Biochemist: The target is a bacterial EthD domain-containing protein: MTVYRLTVLYGHPKDPKAFDEYYETVHLPLARKMEGFTGWTIGKCEPLVAGDVPPYYMVVGLYAETRERIEEILATPAGQAAVADVPNFATGGAWFTYHEEKVEVPLTLG

The starting binder is an antibody Fv: VH: EVQLQESGAELMKPGASVKISCKATGYNFEFYFTEWIKQRPGHSLEWIGEILAILGITYYNEKVKGKVTFTADASSNTAYMQLSSLTSEDSAVYYCARGEGGTFYWGQGTTLTVSS VL: DIELTQSPATLSVTPGDSVSLSCRASQSVGNYLHWYQQKSHESPRLLIKYASQLESGIPSRFSGSGSGTDFTLSINSVETEDFGVYFCQQNDALPITFGGGTKLDIK

Predicted complex (target, then binder):
Amino acid sequence: MTVYRLTVLYGHPKDPKAFDEYYETVHLPLARKMEGFTGWTIGKCEPLVAGDVPPYYMVVGLYAETRERIEEILATPAGQAAVADVPNFATGGAWFTYHEEKVEVPLTLG
Amino acid sequence: EVQLQESGAELMKPGASVKISCKATGYNFEFYFTEWIKQRPGHSLEWIGEILAILGITYYNEKVKGKVTFTADASSNTAYMQLSSLTSEDSAVYYCARGEGGTFYWGQGTTLTVSS
Amino acid sequence: DIELTQSPATLSVTPGDSVSLSCRASQSVGNYLHWYQQKSHESPRLLIKYASQLESGIPSRFSGSGSGTDFTLSINSVETEDFGVYFCQQNDALPITFGGGTKLDIK
């Protein structure tokens, strides 16, 4: 079984508190207007060892059946607004990659 | 200041190919769709398609399938439209535009003349 | 494809007149309808976005109204600089489409 995912990697911002506040109060409300994803995950990166700095600050996953479906959603007015907003908060950079994921063990959410 | 600068006017023969450039300044070019629009005298404006460089997204109007190719160069903040197999029907002003939520902020246009 | 039908095709007026330009969509586009002005030998300029939102720097004599399928651009007390062609454009669905335009001429 396979799924398709767009991964967004955010680098460490100059001001993590400002990043978090903007993301939650401005960016997510814009992005939530996008419809049609089959999954959407957001995770703050944690270091392997306490006190270390992980390679990235935050990782986002956007799921759909195909790359073409993700691209359709991003081309909607809501998608365009969400993508255009990224430079307003991603002071540590943002990287995007598409991939098909082979499901070896299904995610179980309790 | 947001600006789009297109390449200069082109005079081409039927059957040739042409590449029109659209250089962006004043904004985060790769995070916005670049739109391409054709304007012929006596005809409605025609949306050709769009490209979003940061995410590798391109869309073409079905009417131009096989005739048009979009590319972008993020290092020079420039989008390109290539038209192939030119005919007199391709004579028009071609605009690039910055898309913002589906609204357009237009460049100055490139006049293409195809004559035998 | 969503067709946008503009009427009238040409409108001849005297400066100081107030006018309304119509754009009708072949299916609902919600509020994803925008208006542009194009003067002779110039590129189009955005006037109204999302049916009714006046673009920054556009005079307040311009206004937009409507939703769904029927939209109106109004110019209150036309000035000589307003003569040109006006286009509506939708982005509710791909392909993005434009109306045929209304030419505003001096009488």
């Amino acid at each position: 079984m396979t799924v398709y995912r767009l991964t967004v990697l955010y680098g460490h911002p100059k001001d993590p508190k400002a990043f978090d506040e903007y993301y939650e109060t401005v960016h997510l409300p814009l992005a939530r207007k996008m419809e049609g994803f089959t999954g959407w995950t957001i995770g703050k990166c944690e270091p392997l060892v306490a006190g270390d700095v992980p390679p990235y600050y935050m990782v986002v996953g956007l799921y759909a059946e195909t790359r073409e479906r993700i691209e359709e959603i991003l081309a909607t007015p809501a998608g365009q607004a969400a993508v255009a907003d990224v430079p307003n908060f991603a002071t540590g950079g943002a990287w995007f990659t598409y991939h098909e994921e082979k499901v070896e063990v299904p995610l179980t959410l309790g | 200041e947001v600006q789009l600068q297109e390449s200069g006017a082109e005079l081409m023969k039927p059957g040739a190919s042409v590449k029109i450039s659209c250089k962006a300044t004043g904004y985060n070019f790769e995070f916005y769709f670049t739109e391409w629009i054709k304007q012929r005298p006596g005809h409605s404006l025609e949306w050709i398609g769009e490209i979003l460089a940061i995410l590798g997204i391109t869309y073409y109007n079905e009417k131009v399938k096989g005739k048009v190719t979009f590319t972008a160069d993020a290092s020079s903040n420039t989008a390109y439209m290539q038209l192939s197999s030119l005919t007199s029907e391709d004579s028009a002003v071609y605009y690039c535009a910055r898309g913002e939520g589906g609204t357009f902020y237009w460049g100055q246009g490139t006049t293409l003349t195809v004559s035998s | 494809d969503i067709e946008l039908t503009q009427s009238p095709a040409t409108l001849s007026v005297t400066p100081g007149d107030s006018v309304s330009l119509s754009c009708r969509a072949s299916q609902s586009v919600g509020n994803y309808l925008h208006w542009y002005q194009q003067k002779s030998h110039e590129s189009p300029r955005l006037l109204i976005k999302y049916a009714s939102q006046l673009e920054s720097g556009i005079p307040s004599r311009f206004s937009g109204s409507g939703s769904g399928t029927d939209f109106t651009l109004s110019i209150n007390s036309v000035e000589t600089e307003d003569f040109g062609v006006y286009f509506c454009q939708q982005n509710d669905a791909l392909p993005i489409t434009f109306g045929g335009g209304t030419k505003l001429d001096i009488k």

Where do they meet?

Structural biologist: Mostly along the target's helical stretch from Glu71 to Pro87, and at its strand residues Leu6, Phe96 and Tyr98. Heavy-chain loops make nearly all the contacts. Numbering is sequential along each chain. Every structure and binding effect here is a model prediction, not an experimental finding.

Biochemist: Does heavy-chain F33W/G102N make a better or a worse binder?

Structural biologist: A far worse one, by prediction. In the working design, Phe33 in CDR-H1 rests against the target's Ala75 and Gln80, and the backbone of Gly102 in CDR-H3 hydrogen-bonds to Gln80. The mutant cannot be placed reliably. Both mutations add bulk near Gln80, so crowding is plausible, but neither can be blamed individually.

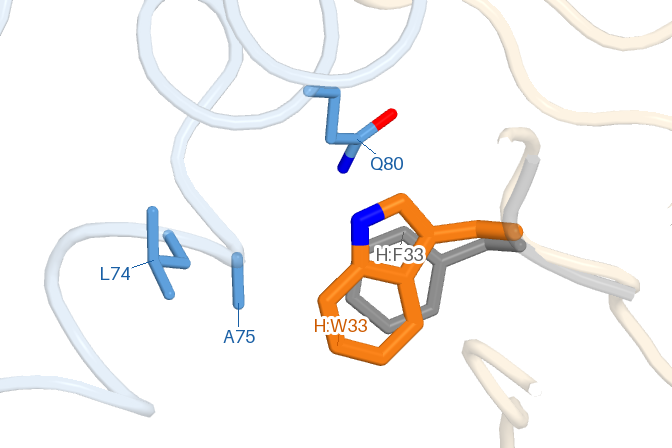
Heavy-chain F33W beside target Leu74, Ala75 and Gln80, with the old side chain gray, the new one orange and target residues blue. Throughout, dashed lines are the polar contacts of just the one model drawn; the text goes by what most predictions agree on, which may be fewer bonds.

Biochemist: Is heavy-chain L55F deleterious to binding?

Structural biologist: Yes, severely so in the model. Leu55 in CDR-H2 nestles among the target's Leu6, Leu74, Val83 and Phe96, and its backbone hydrogen-bonds to Tyr98. Phenylalanine keeps the hydrophobic character but changes the shape. No trustworthy complex emerges, so the cause is uncertain.

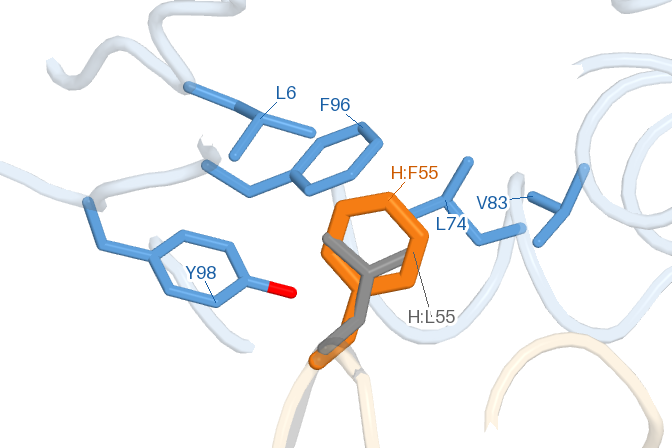
Heavy-chain L55F with target Leu6, Leu74, Val83, Phe96 and Tyr98.

Biochemist: How does heavy-chain L55F plus light-chain Y32D compare with the working design in affinity?

Structural biologist: Its predicted affinity is a close match. Phe55 keeps leucine's hydrophobic partners and leans against Tyr98, though the hydrogen bond is gone. In CDR-L1, Tyr32 lies against the target's Pro77, whereas Asp32 only grazes it. So the ring can fit at heavy-chain 55, but the contacts don't explain why this pair fares better than L55F alone. We keep the starting design.

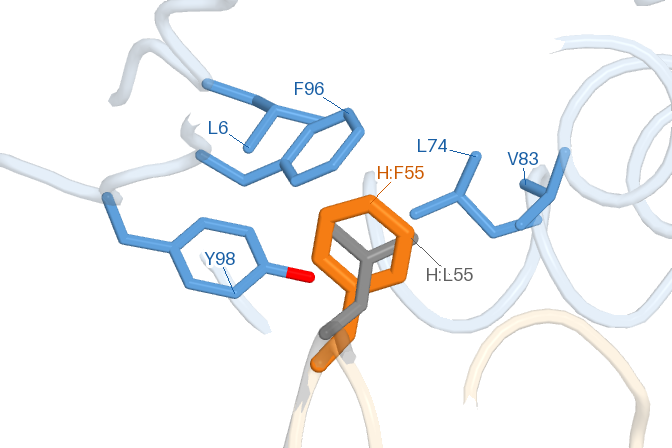
Heavy-chain L55F in this double mutant, with target Leu6, Leu74, Val83, Phe96 and Tyr98.

Biochemist: Heavy-chain N28S/I57T: stronger or weaker?

Structural biologist: Much weaker, as modelled, with no dependable binding geometry. Asn28 in CDR-H1 normally meets the target's Pro87, and Ile57 in CDR-H2 covers Glu71 and Leu74. A smaller, polar threonine may cover that leucine poorly, though the serine could also contribute.

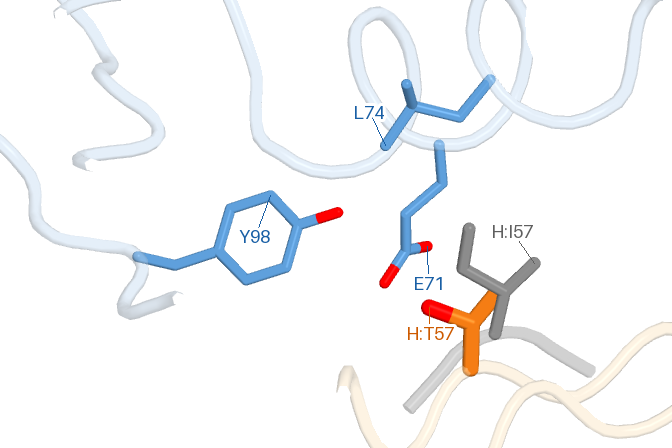
Heavy-chain I57T with target Glu71, Leu74 and Tyr98.

Biochemist: Would heavy-chain F33L with light-chain Y32W bind more weakly or more strongly?

Structural biologist: Far more weakly, the prediction says. Leucine removes the flat ring lying against the target's Ala75 and Gln80, while tryptophan enlarges the one beside Pro77. The model finds no convincing arrangement, and either mutation could be responsible.

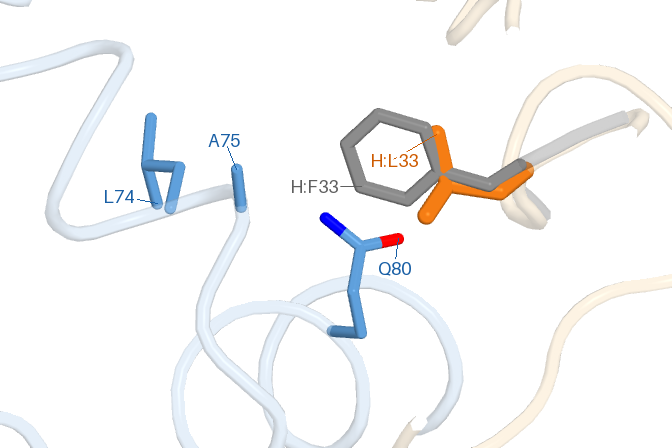
Heavy-chain F33L with target Leu74, Ala75 and Gln80.

Biochemist: Does heavy-chain A53L give a better or a worse binder?

Structural biologist: A better one, by prediction, and it becomes the working design. Neither alanine nor leucine at this CDR-H2 position touches the target consistently, so contacts don't explain the gain. Leucine might steady the loop that presents Leu52, Ile54 and Leu55.

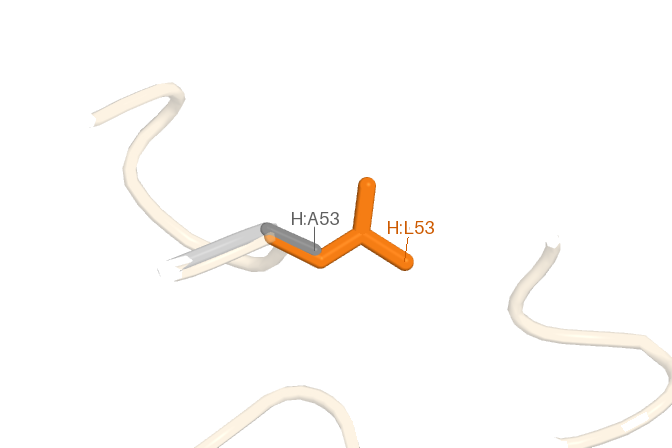
Heavy-chain A53L, with no target residue close enough to be drawn.

Biochemist: Is heavy-chain G99F deleterious?

Structural biologist: Yes, the computed loss is large. Gly99, at the base of CDR-H3, just brushes the target's Gln80, and with phenylalanine there the complex has no reliable placement. I infer there is too little room for a large ring.

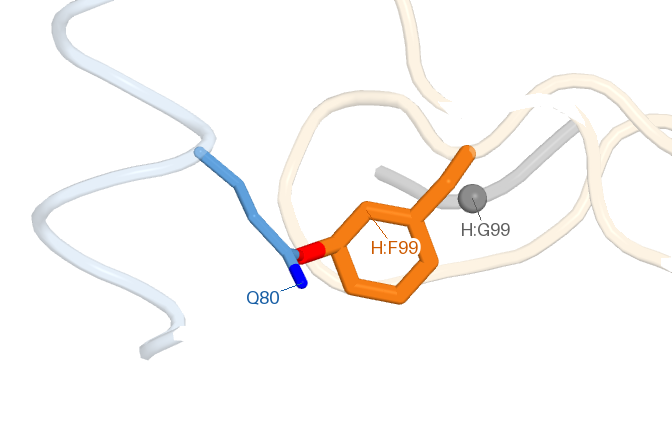
Heavy-chain G99F with target Gln80.

Biochemist: How does heavy-chain L55T/I57F compare with the working design?

Structural biologist: It falls far short in predicted affinity and yields no credible complex. Threonine puts a short, polar side chain where Leu55 fills the target's hydrophobic patch, and phenylalanine puts a ring where Ile57 fits against Glu71 and Leu74. Either might spoil the fit of CDR-H2.

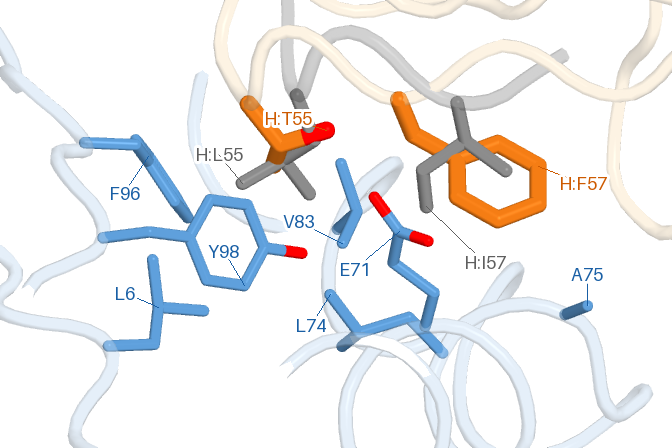
Heavy-chain L55T/I57F with target Leu6, Glu71, Leu74, Ala75, Val83, Phe96 and Tyr98.

Biochemist: Stronger or weaker for heavy-chain Y32V/L55F?

Structural biologist: Much weaker in the model, which cannot settle on a binding mode. Valine removes the CDR-H1 ring that rests on the target's Ala84, and phenylalanine again replaces the leucine in the hydrophobic patch. Since L55F alone also fares badly, this says little about valine.

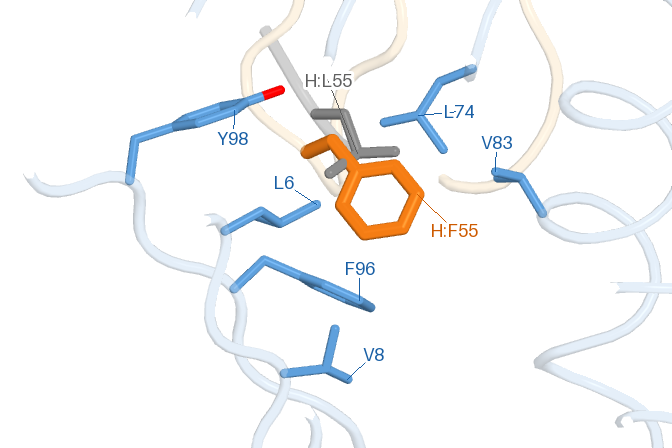
Heavy-chain L55F with target Leu6, Val8, Leu74, Val83, Phe96 and Tyr98.

Biochemist: Would heavy-chain G101A with light-chain N91A weaken or strengthen binding?

Structural biologist: Strengthen it, by prediction, so both join A53L in the working design. Ala101 in CDR-H3 keeps the glycine's backbone hydrogen bond to the target's Gln80 and adds contact with Pro77, whose nonpolar ring suits a methyl group. Position 91 in CDR-L3 only skims Pro77 before and after. The new contact is an appealing explanation, but the two mutations aren't separated.

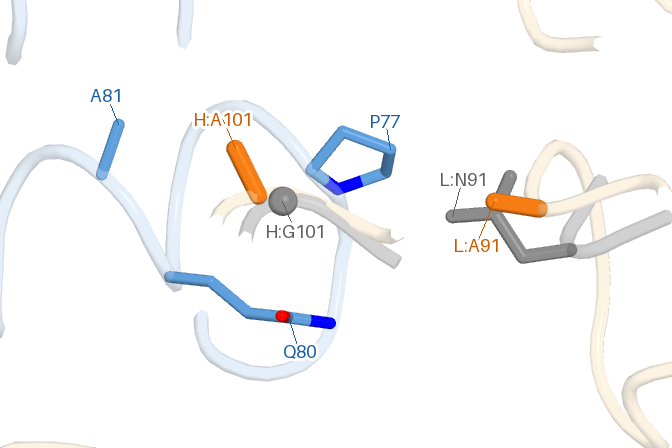
Heavy-chain G101A and light-chain N91A with target Pro77, Gln80 and Ala81.

Biochemist: Is the heavy-chain Y59L mutant a better or a worse binder?

Structural biologist: Neither; predicted binding stays comparable. Tyr59 in CDR-H2 hydrogen-bonds to the target's backbone at Glu71 and Glu72 and sits against Ala75. Leucine loses those bonds and hardly reaches Ala75, while heavy-chain Phe33 gains contact with Leu74. That may compensate, or the bonds may be worth little. Tyrosine stays.

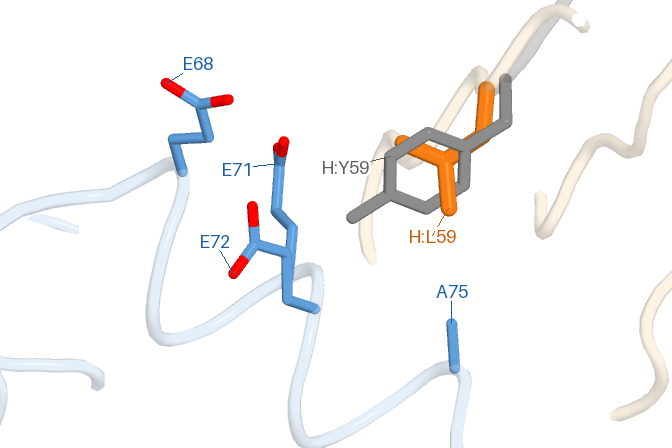
Heavy-chain Y59L with target Glu68, Glu71, Glu72 and Ala75.

Biochemist: Is heavy-chain I54V/G102L deleterious?

Structural biologist: Yes, it is predicted to be. Val54, like isoleucine, touches the target's Phe96. Leu102 keeps the backbone bond to Gln80 and adds contact with Pro77 and Gln80. But heavy-chain Ala101 loses its own bond to Gln80, and Leu55 loses contact with Leu74. The extra bulk may shift the binder, though valine's share is unknown.

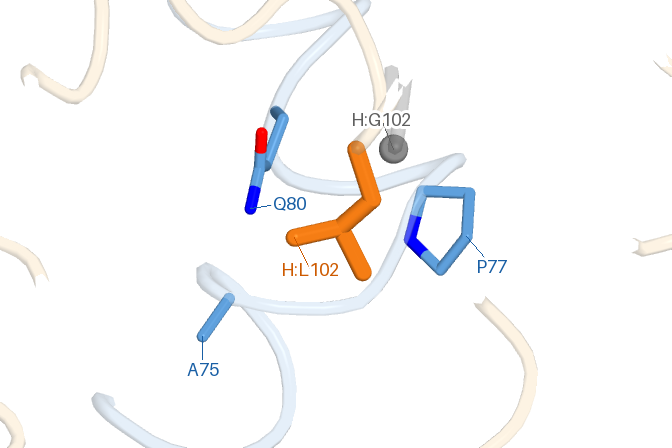
Heavy-chain G102L with target Ala75, Pro77 and Gln80.

Biochemist: How does heavy-chain F31W/L55A compare in affinity?

Structural biologist: It falls short of the working design in the model. Trp31 in CDR-H1 keeps phenylalanine's contacts with the target's Val83, Val86, Pro87 and Phe96, and adds Ala94. Ala55 retains Phe96 and the backbone bond to Tyr98, but no longer reaches Leu6, Leu74 or Val83. Emptying that patch probably costs more than any gain from the larger ring.

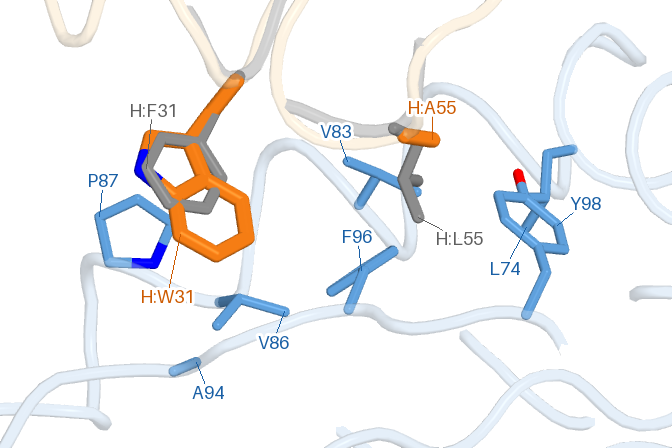
Heavy-chain F31W/L55A with target Leu74, Val83, Val86, Pro87, Ala94, Phe96 and Tyr98.

Biochemist: Heavy-chain N28D: stronger or weaker?

Structural biologist: Neither; it is computed to be about equal, and we don't keep it. Aspartate meets the target's Pro87 as asparagine does, suggesting the amide isn't essential. Elsewhere, heavy-chain Tyr59 loses its bond to the Glu71 backbone without evident cost.

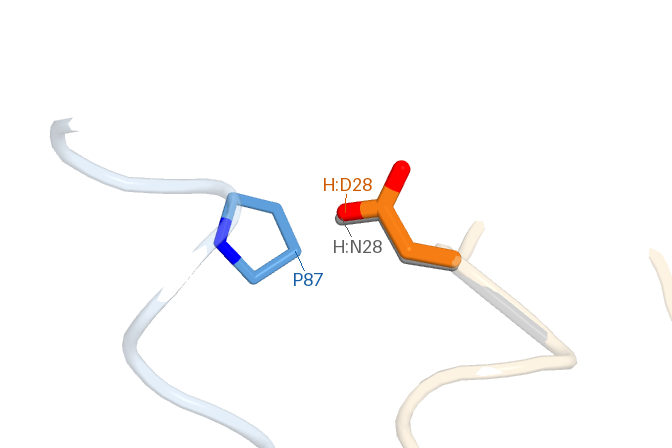
Heavy-chain N28D with target Pro87.

Biochemist: Would heavy-chain N28P/G99A bind more weakly or more strongly than the working design?

Structural biologist: More strongly, by prediction, and both are carried forward. Pro28 still lies against the target's Pro87, and Ala99, like glycine, only brushes Gln80, so contacts don't explain the gain. Both mutations restrict backbone motion and might hold their loops in a binding shape, but I can't apportion the credit.

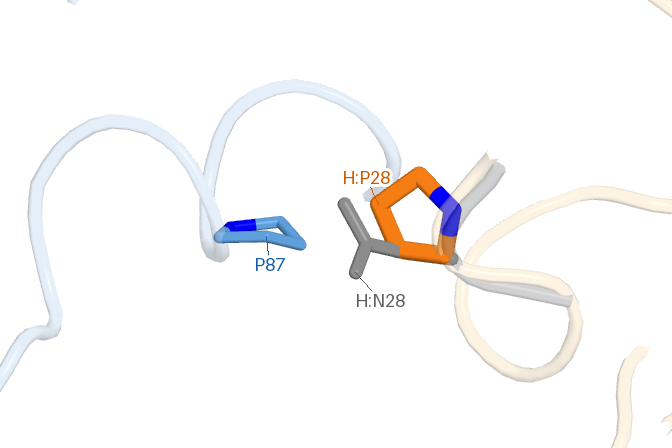
Heavy-chain N28P with target Pro87.

Biochemist: Which design is best overall?

Structural biologist: That one, with heavy-chain N28P/A53L/G99A/G101A and light-chain N91A. It is predicted to bind far better than the start, with a confidently modelled interface: VH: EVQLQESGAELMKPGASVKISCKATGYPFEFYFTEWIKQRPGHSLEWIGEILLILGITYYNEKVKGKVTFTADASSNTAYMQLSSLTSEDSAVYYCARAEAGTFYWGQGTTLTVSS VL: DIELTQSPATLSVTPGDSVSLSCRASQSVGNYLHWYQQKSHESPRLLIKYASQLESGIPSRFSGSGSGTDFTLSINSVETEDFGVYFCQQADALPITFGGGTKLDIK

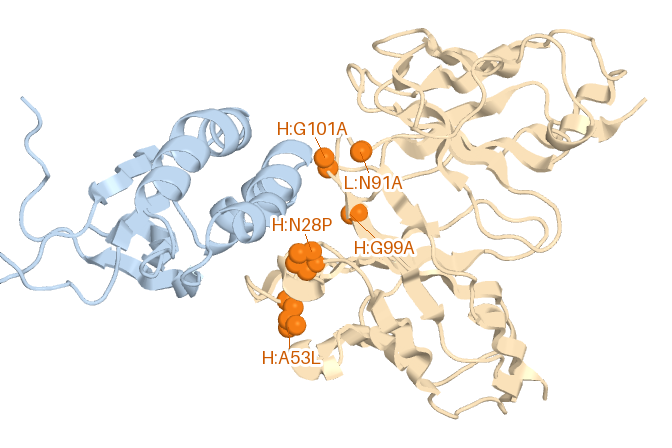
The final complex, with the target pale blue, the binder pale orange and side chains that differ from the start as orange spheres.

Biochemist: What does this target want from a binder?

Structural biologist: The predictions favor hydrophobic coverage, with leucine at heavy-chain 55 filling the patch formed by the target's Leu6, Leu74, Val83 and Phe96. Aliphatic heavy-chain residues at 52, 54 and 57 flank it, with leucine at 53 away from the target. The rings of heavy-chain Phe31, Tyr32 and Phe33 cover the helical surface from Ala75 to Pro87.

Near the target's Pro77 and Gln80, they favor small residues: alanine at heavy-chain 99 and 101 and light-chain 91, and glycine at heavy-chain 102, with the backbones of 101 and 102 bonding to Gln80. Proline suits heavy-chain 28, while heavy-chain 59 tolerates leucine in place of tyrosine.

They argue against a large ring at heavy-chain 99, and phenylalanine at 55 is unreliable. With less certainty, because these mutations come in pairs, they also discourage shrinking heavy-chain 55, enlarging 102, or replacing Phe33 or Ile57.